# Shaping an antibody interface against an Aha1-like domain

The target is an Activator of Hsp90 ATPase homologue 1/2-like C-terminal domain-containing protein from Bacillaceae: MSESNVVQEIKKQATFHAPIEKVWKAVATSDGIAEWFMPNDFKSVEGHQFFIKSQFETSKCEVLTINEPKELSFTWGEFGWIVTFYLEEKEGKTEFTMVHSGWGIPDETIPGTSRTYQTTRNIMDNGWARLVDVSLRKVVERK

The starting binder is an antibody Fv: VH: QVQLVQSGAEVKKPGSSVKVSCKASGGSFSQSTYSWVRQAPGQGLEWMGSISTVFGMPNYAQKFQGRVTITADESTSTAYMELSSLRSEDTAVYYCARETLTGMEHWGQGTLVTVSS VL: DIQMTQSPSSVSASVGDRVTITCRASQGIRKYINWYQQKPGKAPKLLIYAASNLQSGVPSRFSGSGSGTDFTLTISSLQPEDFATYYCQQAKYIYTFGQGTKVEIK

The two are predicted to dock like this:
Amino acid sequence: MSESNVVQEIKKQATFHAPIEKVWKAVATSDGIAEWFMPNDFKSVEGHQFFIKSQFETSKCEVLTINEPKELSFTWGEFGWIVTFYLEEKEGKTEFTMVHSGWGIPDETIPGTSRTYQTTRNIMDNGWARLVDVSLRKVVERK
Amino acid sequence: QVQLVQSGAEVKKPGSSVKVSCKASGGSFSQSTYSWVRQAPGQGLEWMGSISTVFGMPNYAQKFQGRVTITADESTSTAYMELSSLRSEDTAVYYCARETLTGMEHWGQGTLVTVSS
Amino acid sequence: DIQMTQSPSSVSASVGDRVTITCRASQGIRKYINWYQQKPGKAPKLLIYAASNLQSGVPSRFSGSGSGTDFTLTISSLQPEDFATYYCQQAKYIYTFGQGTKVEIK
């Protein structure tokens, strides 16, 4: 498929008033991820397969990249989705970026669901904004 | 000690709709998944769909696509299932369940919906 | 949809018997299978998740095994409280249940 005919990735950026080590723990441990994202059995090991409990299935995931404390990525489901977290520390704050990539053709239905890639992307775009700017912020900026 | 309390039994006419509620307490409603499972008299369990409170995104079994709507209201910690265009074969007990990493661990008491003329 | 075929549909057994219930998926589901127990008038109870893991509070006489398409629930020594209907459930895609196995007192 042409790259110009796929749904654009979701990208969310935030500045957290927290040291990078605290933000890393929130996004790169099972307990941390569970506190703001979803129940899971993540382990911080490249190639480790784990699960997230999503609404439409138990989502099989695999850790792709771990470059502590700067980068973590993993696959989400068996649809080609990849979630990537980038962290950069600047003057005691953490610049955080989330990228959700691997989307398909806009009008195609995602396997095992009743929604197209475009519809799902629009819903998840709003959900990711809340997860990063509200939920993750609350966890990492807590005293 | 998550508790799920469902709305009371209903009697409905064919062609109408029913909306069953599932109020959660004793645990976080946020960042959770709620499934709906029905059981017709003398029959087995049938998964209808679920909703993630994280993304507000429901997912439905193919059989119910187009007739079922599953929603969640975080302010009241309540999940809902609405089934439209009711038929006599929709007579069943409707359960809500909260999913954990292990599975559908917490279940409501069930709501009997009877569809008759 | 992934079909779950459960057998037997019923079994008559005595206290102390070993009971084996099988479940076959219409396509591979790795270990994404759960087992539930249901007593009349009650909601189902999760027993086994991910094919072989006991849910907290479930007696060790219950065990699960299998991978791919063929799965088994075993009760090693049946107790009076185990007379119930048992369901397998695939948890890979758009969940589906087996039709159930009723375990009855002989």

The site combines a largely hydrophobic patch around target Met124, Trp128 and Leu131 with a more polar surface that includes Lys53, Gln55, Glu57 and Glu78. Binder residues are marked VH or VL, all others belong to the target, and numbering is sequential along each chain.

Every structure and binding effect here is computed, not measured. Each design is compared with the reference, the best sequence so far, and its substitutions carry forward only if it becomes the new reference.

## CDR-H2 and the third CDRs

The first design changes VH serine 52 to aspartate, VH leucine 101 to methionine and VL isoleucine 94 to arginine. The serine rests against Gln55, and the isoleucine grazes Phe56 and Gly112. The leucine contacts Pro39, Asn40, Asp41 and Phe51, and its backbone hydrogen-bonds to Lys53.

Given these substitutions, the model expects essentially unaltered binding. VH Asp52 adds a hydrogen bond to Gln55 and VL Arg94 meets Gly112, but VH Met101 keeps only Pro39 and Asn40. Gains and losses may cancel, though their separate effects are unknown.

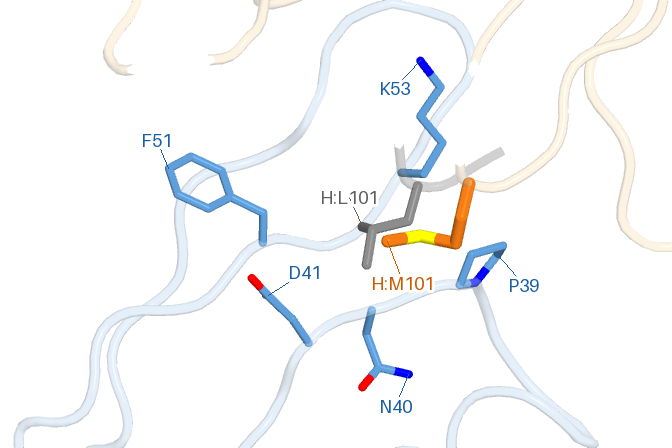
VH leucine 101 to methionine near target Pro39, Asn40 and Phe51, with the old side chain gray, the new one orange and target residues blue. Throughout, dashed lines are the polar contacts of just the one model drawn; a bond that most other predictions lack is treated as absent in the text.

The next design changes VH phenylalanine 55 to leucine. The original ring sits among Met38, Trp76, Met124, Gly127, Trp128 and Leu131. Predicted binding is far worse than that of the reference. The model cannot place this variant reliably, so its contacts are unknown. Leucine is also hydrophobic, but probably lacks the size and flat face needed to fill this pocket.

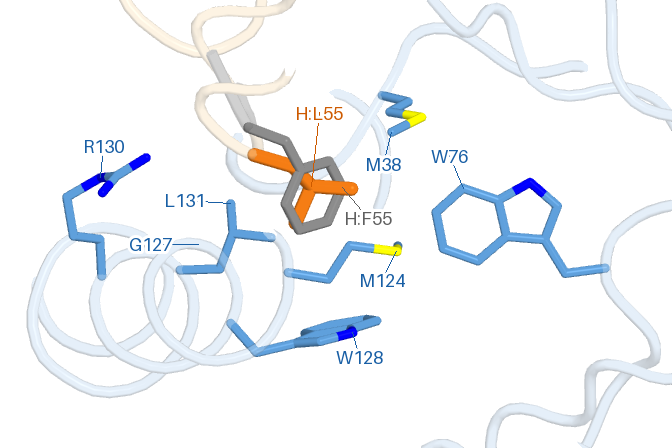
VH phenylalanine 55 to leucine, with target Met38, Trp76, Met124, Trp128 and Leu131.

In CDR-L3, VL alanine 91, whose backbone hydrogen-bonds to Thr58, is changed to valine. Our model suggests that this hardly affects recognition of the target. Valine loses the bond and only brushes Phe56, Glu57 and Thr58, implying that the bond is dispensable.

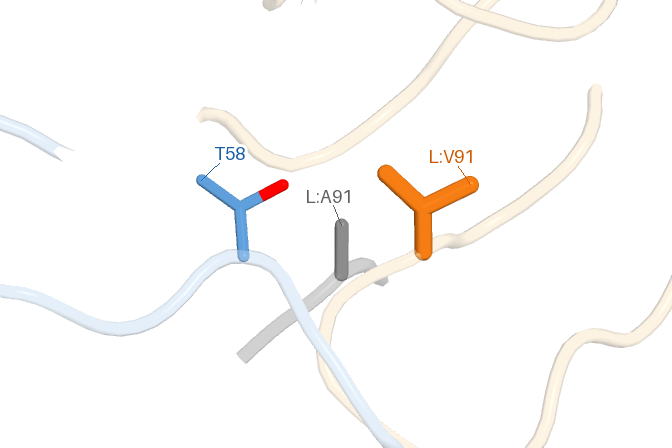
VL alanine 91 to valine, beside target Thr58.

Changing VH serine 52 to arginine replaces a small side chain lying against Gln55. In the prediction, this seems to diminish affinity greatly. No dependable bound arrangement emerges. A plausible explanation is that the long, charged side chain cannot be accommodated here.

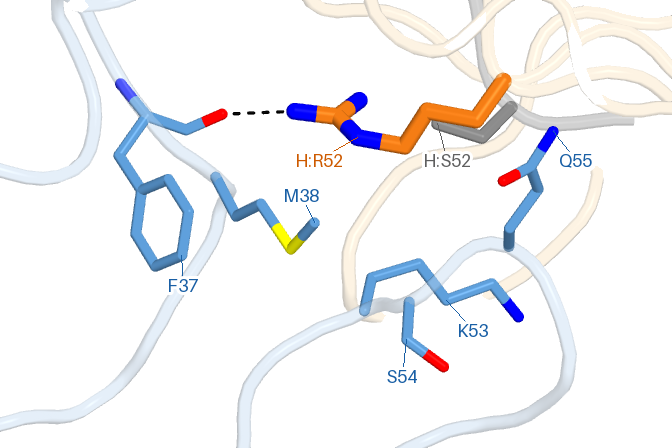
VH serine 52 to arginine, with target Phe37, Met38, Lys53 and Gln55.

Another design changes VH proline 58 to tyrosine. Proline leans on Arg115 and hydrogen-bonds to it through the backbone. The sequence containing tyrosine is predicted to bind about as tightly as the reference. The backbone bond survives while the packing is lost, and new hydrogen bonds link VH Asn59 to Ser114 and VH Gln31 to the Ala34 backbone. Position 58 may tolerate change because its bond needs no particular side chain.

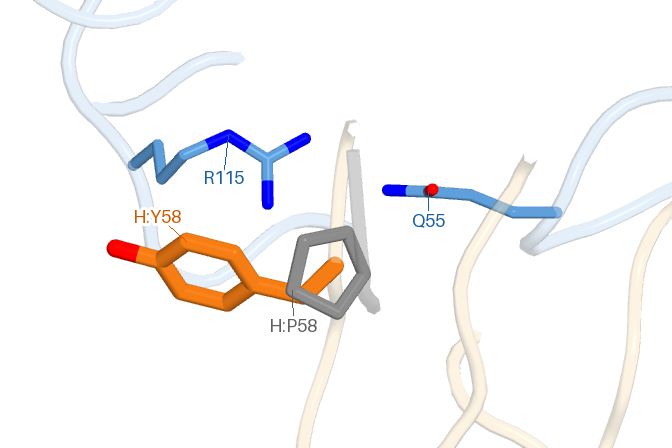
VH proline 58 to tyrosine, near target Gln55 and Arg115.

## CDR-L1 and the polar surface

In CDR-L1, VL tyrosine 32, which lies against Phe51, is changed to lysine. Our model estimates that this boosts binding, and the design becomes the reference. VL Lys32 forms a salt bridge with Glu57, while VH Gln31 gains contact with Phe37 and VL Tyr93 with Thr113. Pairing with the acidic side chain appears to be worth more than the former aromatic contact.

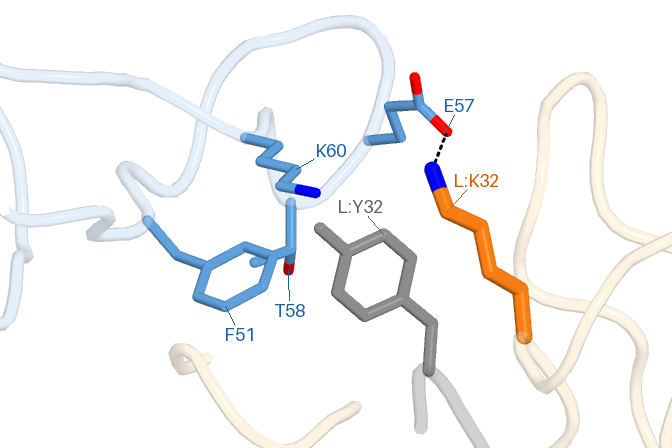
VL tyrosine 32 to lysine, with target Phe51, Glu57, Thr58 and Lys60.

With VL Lys32 in place, VH serine 50, in faint contact with Gln55, is changed to glutamine. Given this substitution, the model expects much the same binding. The longer side chain only skims Lys53 and Gln55, apparently finding no firm partner for its amide.

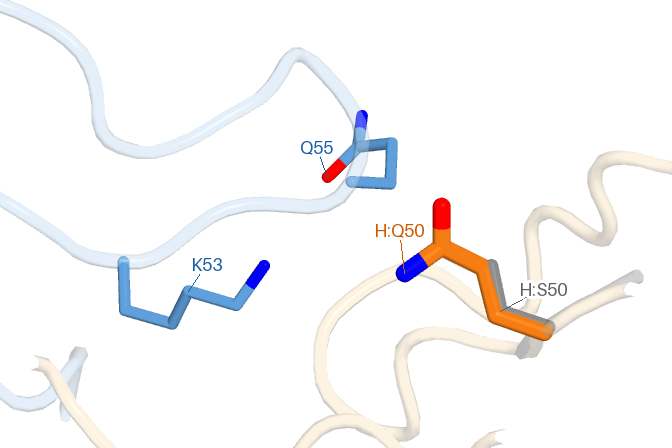
VH serine 50 to glutamine, near target Lys53 and Gln55.

Next, VL arginine 30, which forms a salt bridge with Glu78, is changed to isoleucine. Computed binding is worse than that of the reference. Isoleucine makes no lasting target contact, and packing also lapses between VH Met57 and Gln55, VH Leu101 and Ile52, and VL Tyr93 and Thr113. The charge pair probably helps hold the wider interface in position.

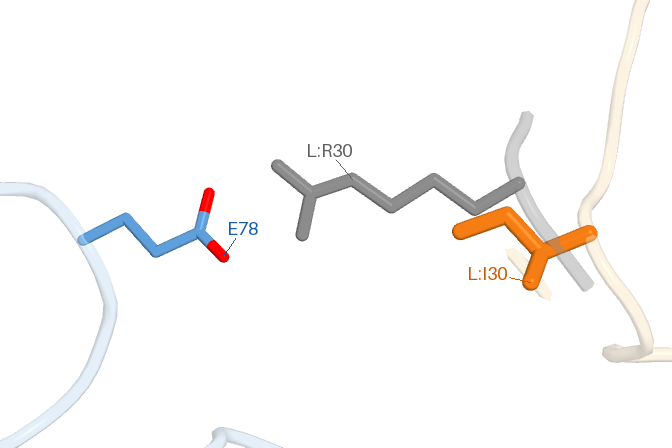
VL arginine 30 to isoleucine, beside target Glu78.

## The rim of the hydrophobic patch and nearby loops

In CDR-H1, VH serine 32, which has no stable contact with the target, is changed to histidine. Our model suggests that this enhances recognition, making the design the new reference. Histidine just reaches Pro39. Elsewhere, framework VH Glu74 gains a salt bridge with Arg130, and VH Phe55 loses contact with Met38. So light a touch hardly explains the gain, which may reflect a small shift in how the antibody sits.

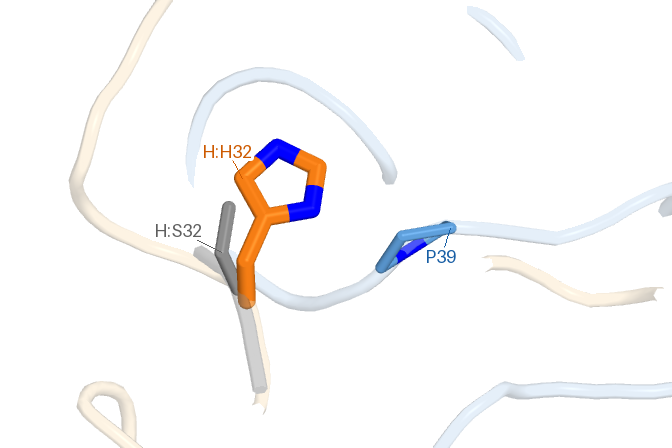
VH serine 32 to histidine, beside target Pro39.

VH glycine 56, likewise without a persistent contact, is then changed to leucine. This seems to enhance predicted affinity, and the substitution joins the reference. VH Leu56 lies against Arg130. Although arginine ends in a charge, its hydrocarbon stem offers nonpolar surface, which leucine may cover as glycine cannot.

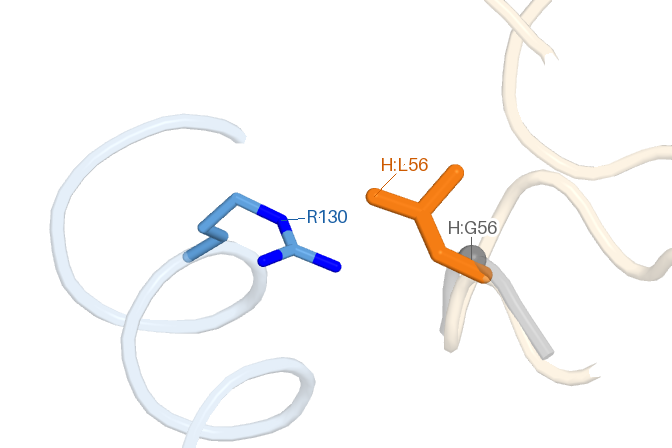
VH glycine 56 to leucine, beside target Arg130.

A combined design changes VH threonine 53 to valine, VH proline 58 to threonine and VL tyrosine 93 to phenylalanine. Beforehand, VH Thr53 has no regular partner, the VH Pro58 backbone bonds to Arg115, and VL Tyr93 contacts Phe56, Gly112 and Thr113.

The sequence containing all three is predicted to bind more tightly and becomes the reference. VH Val53 grazes Arg130, VH Thr58 keeps the backbone bond, and VL Phe93 adds Ser114 to the ring's contacts. VH His32 also settles against Pro39, and VH Phe55 regains Met38. A closer overall fit is the likely cause, but no single substitution can take the credit.

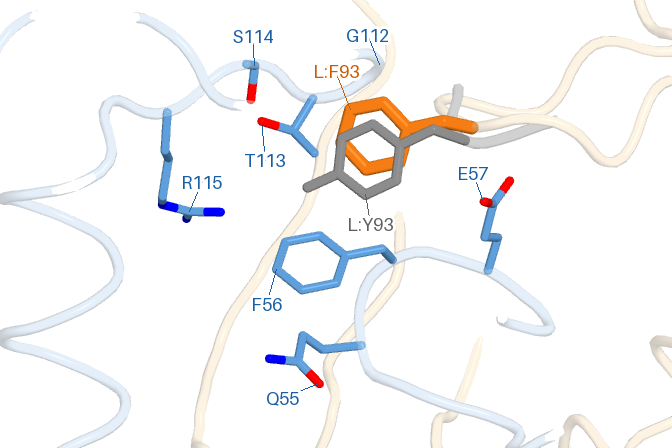
VL tyrosine 93 to phenylalanine, with target Phe56, Gly112, Thr113 and Ser114.

The following design changes VH valine 54 to threonine. Valine touches Leu131, and its backbone hydrogen-bonds to Arg130. Our model estimates little change in binding. Threonine preserves both interactions, contacts Met38 and hydrogen-bonds to the Phe37 backbone. The two side chains are similar in shape, and the new bond may merely repay the cost of removing a hydroxyl from water.

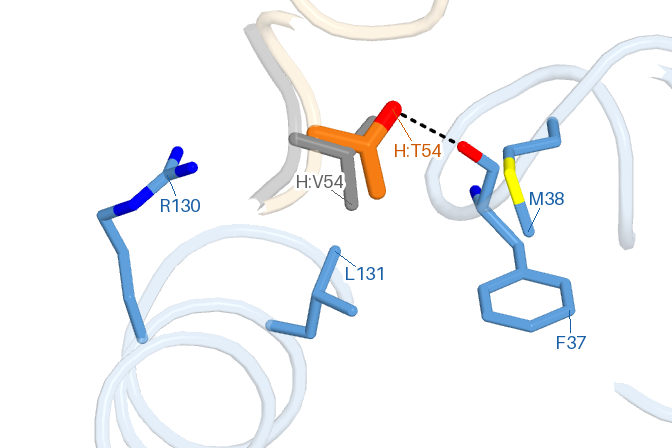
VH valine 54 to threonine, with target Phe37, Met38, Arg130 and Leu131.

## The VH loops around target Lys53 and Gln55

In CDR-H3, VH threonine 100, which lightly touches Lys53 and Thr58, is changed to aspartate. Given this substitution, the model expects binding to stay about level. Aspartate only brushes Lys53, without a salt bridge. VL Lys32 gains a bond to the Thr58 backbone, while VH Leu56 loses its contact with Arg130. Simply placing opposite charges near each other appears insufficient.

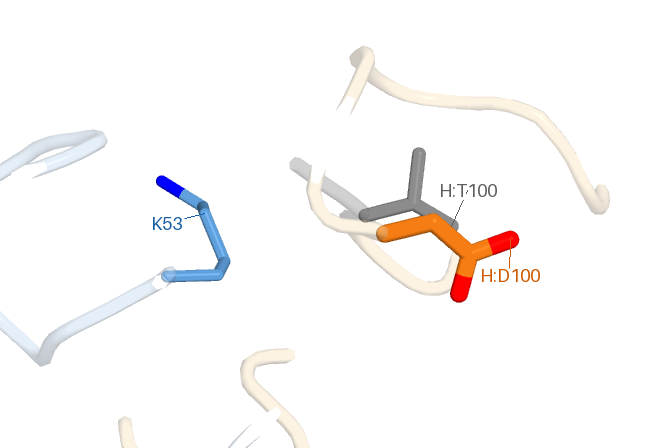
VH threonine 100 to aspartate, beside target Lys53.

VH serine 52, still resting against Gln55, is now changed to aspartate on its own. Predicted binding is worse than that of the reference. Aspartate touches Gln55 without the hydrogen bond it made in the first design, and VH Phe55 loses its own contact with Gln55. Partly burying an unpaired charge may be costly. In the first design, that bond, the accompanying substitutions or the different surroundings could have masked the cost.

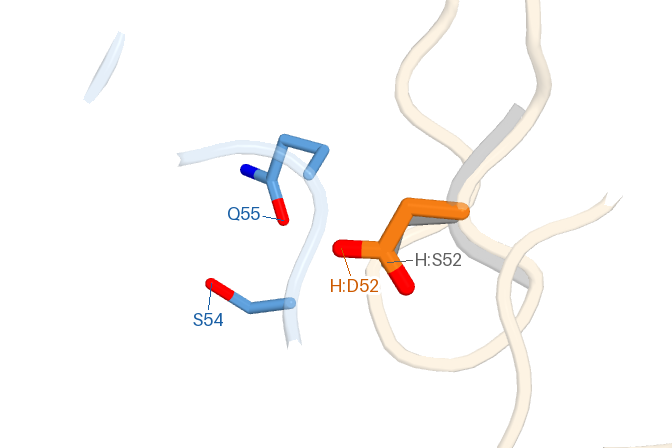
VH serine 52 to aspartate, near target Ser54 and Gln55.

Another combination changes VH leucine 56 to glutamine, VH threonine 100 to tyrosine and VH leucine 101 to tyrosine. In the reference, VH Leu56 meets Arg130 and VH Thr100 skims Lys53 and Thr58. VH Leu101 nestles among Pro39, Asn40, Asp41, Phe51, Ile52 and Lys53, with a backbone bond to Thr58.

Our model suggests that the combination hinders recognition. VH Gln56 scarcely reaches Arg130. VH Tyr100 picks up Pro39, but VH Tyr101 loses Pro39 and Lys53, and VH Phe55 parts from Trp128. Weaker packing at VH 56 or crowding by the adjacent tyrosines could be responsible, and this design cannot distinguish them.

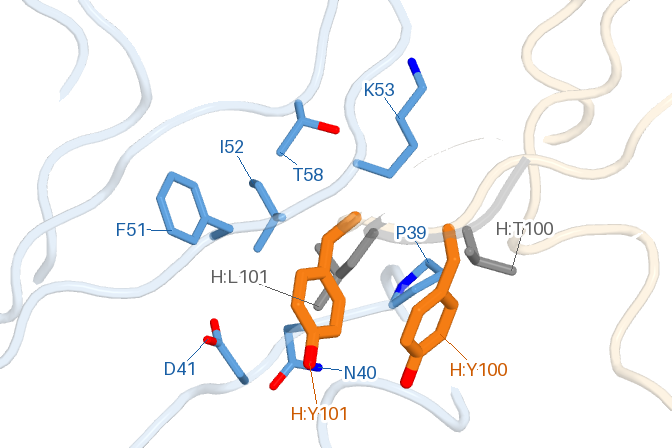
VH leucine 101 to tyrosine and VH threonine 100 to tyrosine, with target Pro39, Phe51, Ile52 and Lys53.

## What the target wants from a binder

The best design carries VH His32, Val53, Leu56 and Thr58 with VL Lys32 and Phe93. It is predicted to bind far better than the starting antibody, and its interface is modelled with confidence.

Its sequence is: VH: QVQLVQSGAEVKKPGSSVKVSCKASGGSFSQHTYSWVRQAPGQGLEWMGSISVVFLMTNYAQKFQGRVTITADESTSTAYMELSSLRSEDTAVYYCARETLTGMEHWGQGTLVTVSS VL: DIQMTQSPSSVSASVGDRVTITCRASQGIRKKINWYQQKPGKAPKLLIYAASNLQSGVPSRFSGSGSGTDFTLTISSLQPEDFATYYCQQAKFIYTFGQGTKVEIK

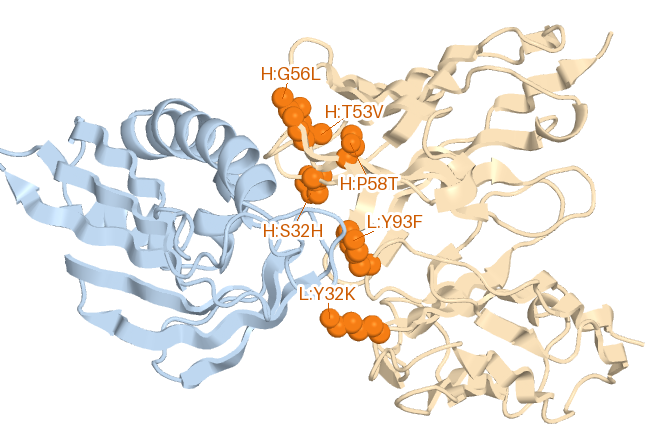
The final complex, with the target pale blue, the binder pale orange and side chains that differ from the start as orange spheres.

The predictions favor an aromatic anchor supported by complementary charges. VH Phe55 fills the pocket around target Trp128, while the positive side chains of VL Arg30 and VL Lys32 pair with target Glu78 and Glu57. At the rim, they favor histidine over serine at VH 32 and leucine over glycine at VH 56. VH Val53, VH Thr58 and VL Phe93 are supported only as a group. VH Leu101 makes broad contact and is reasonable to retain, although no design isolates its contribution.

The predictions argue against reducing VH Phe55 to leucine, making VL 30 hydrophobic, or combining glutamine at VH 56 with tyrosines at VH 100 and 101. At VH 52, they favor small, neutral serine over aspartate and especially arginine. Additional hydrogen bonds alone do not reliably improve predicted binding, so the favored course is to preserve the anchor and salt bridges while extending contact around the rim.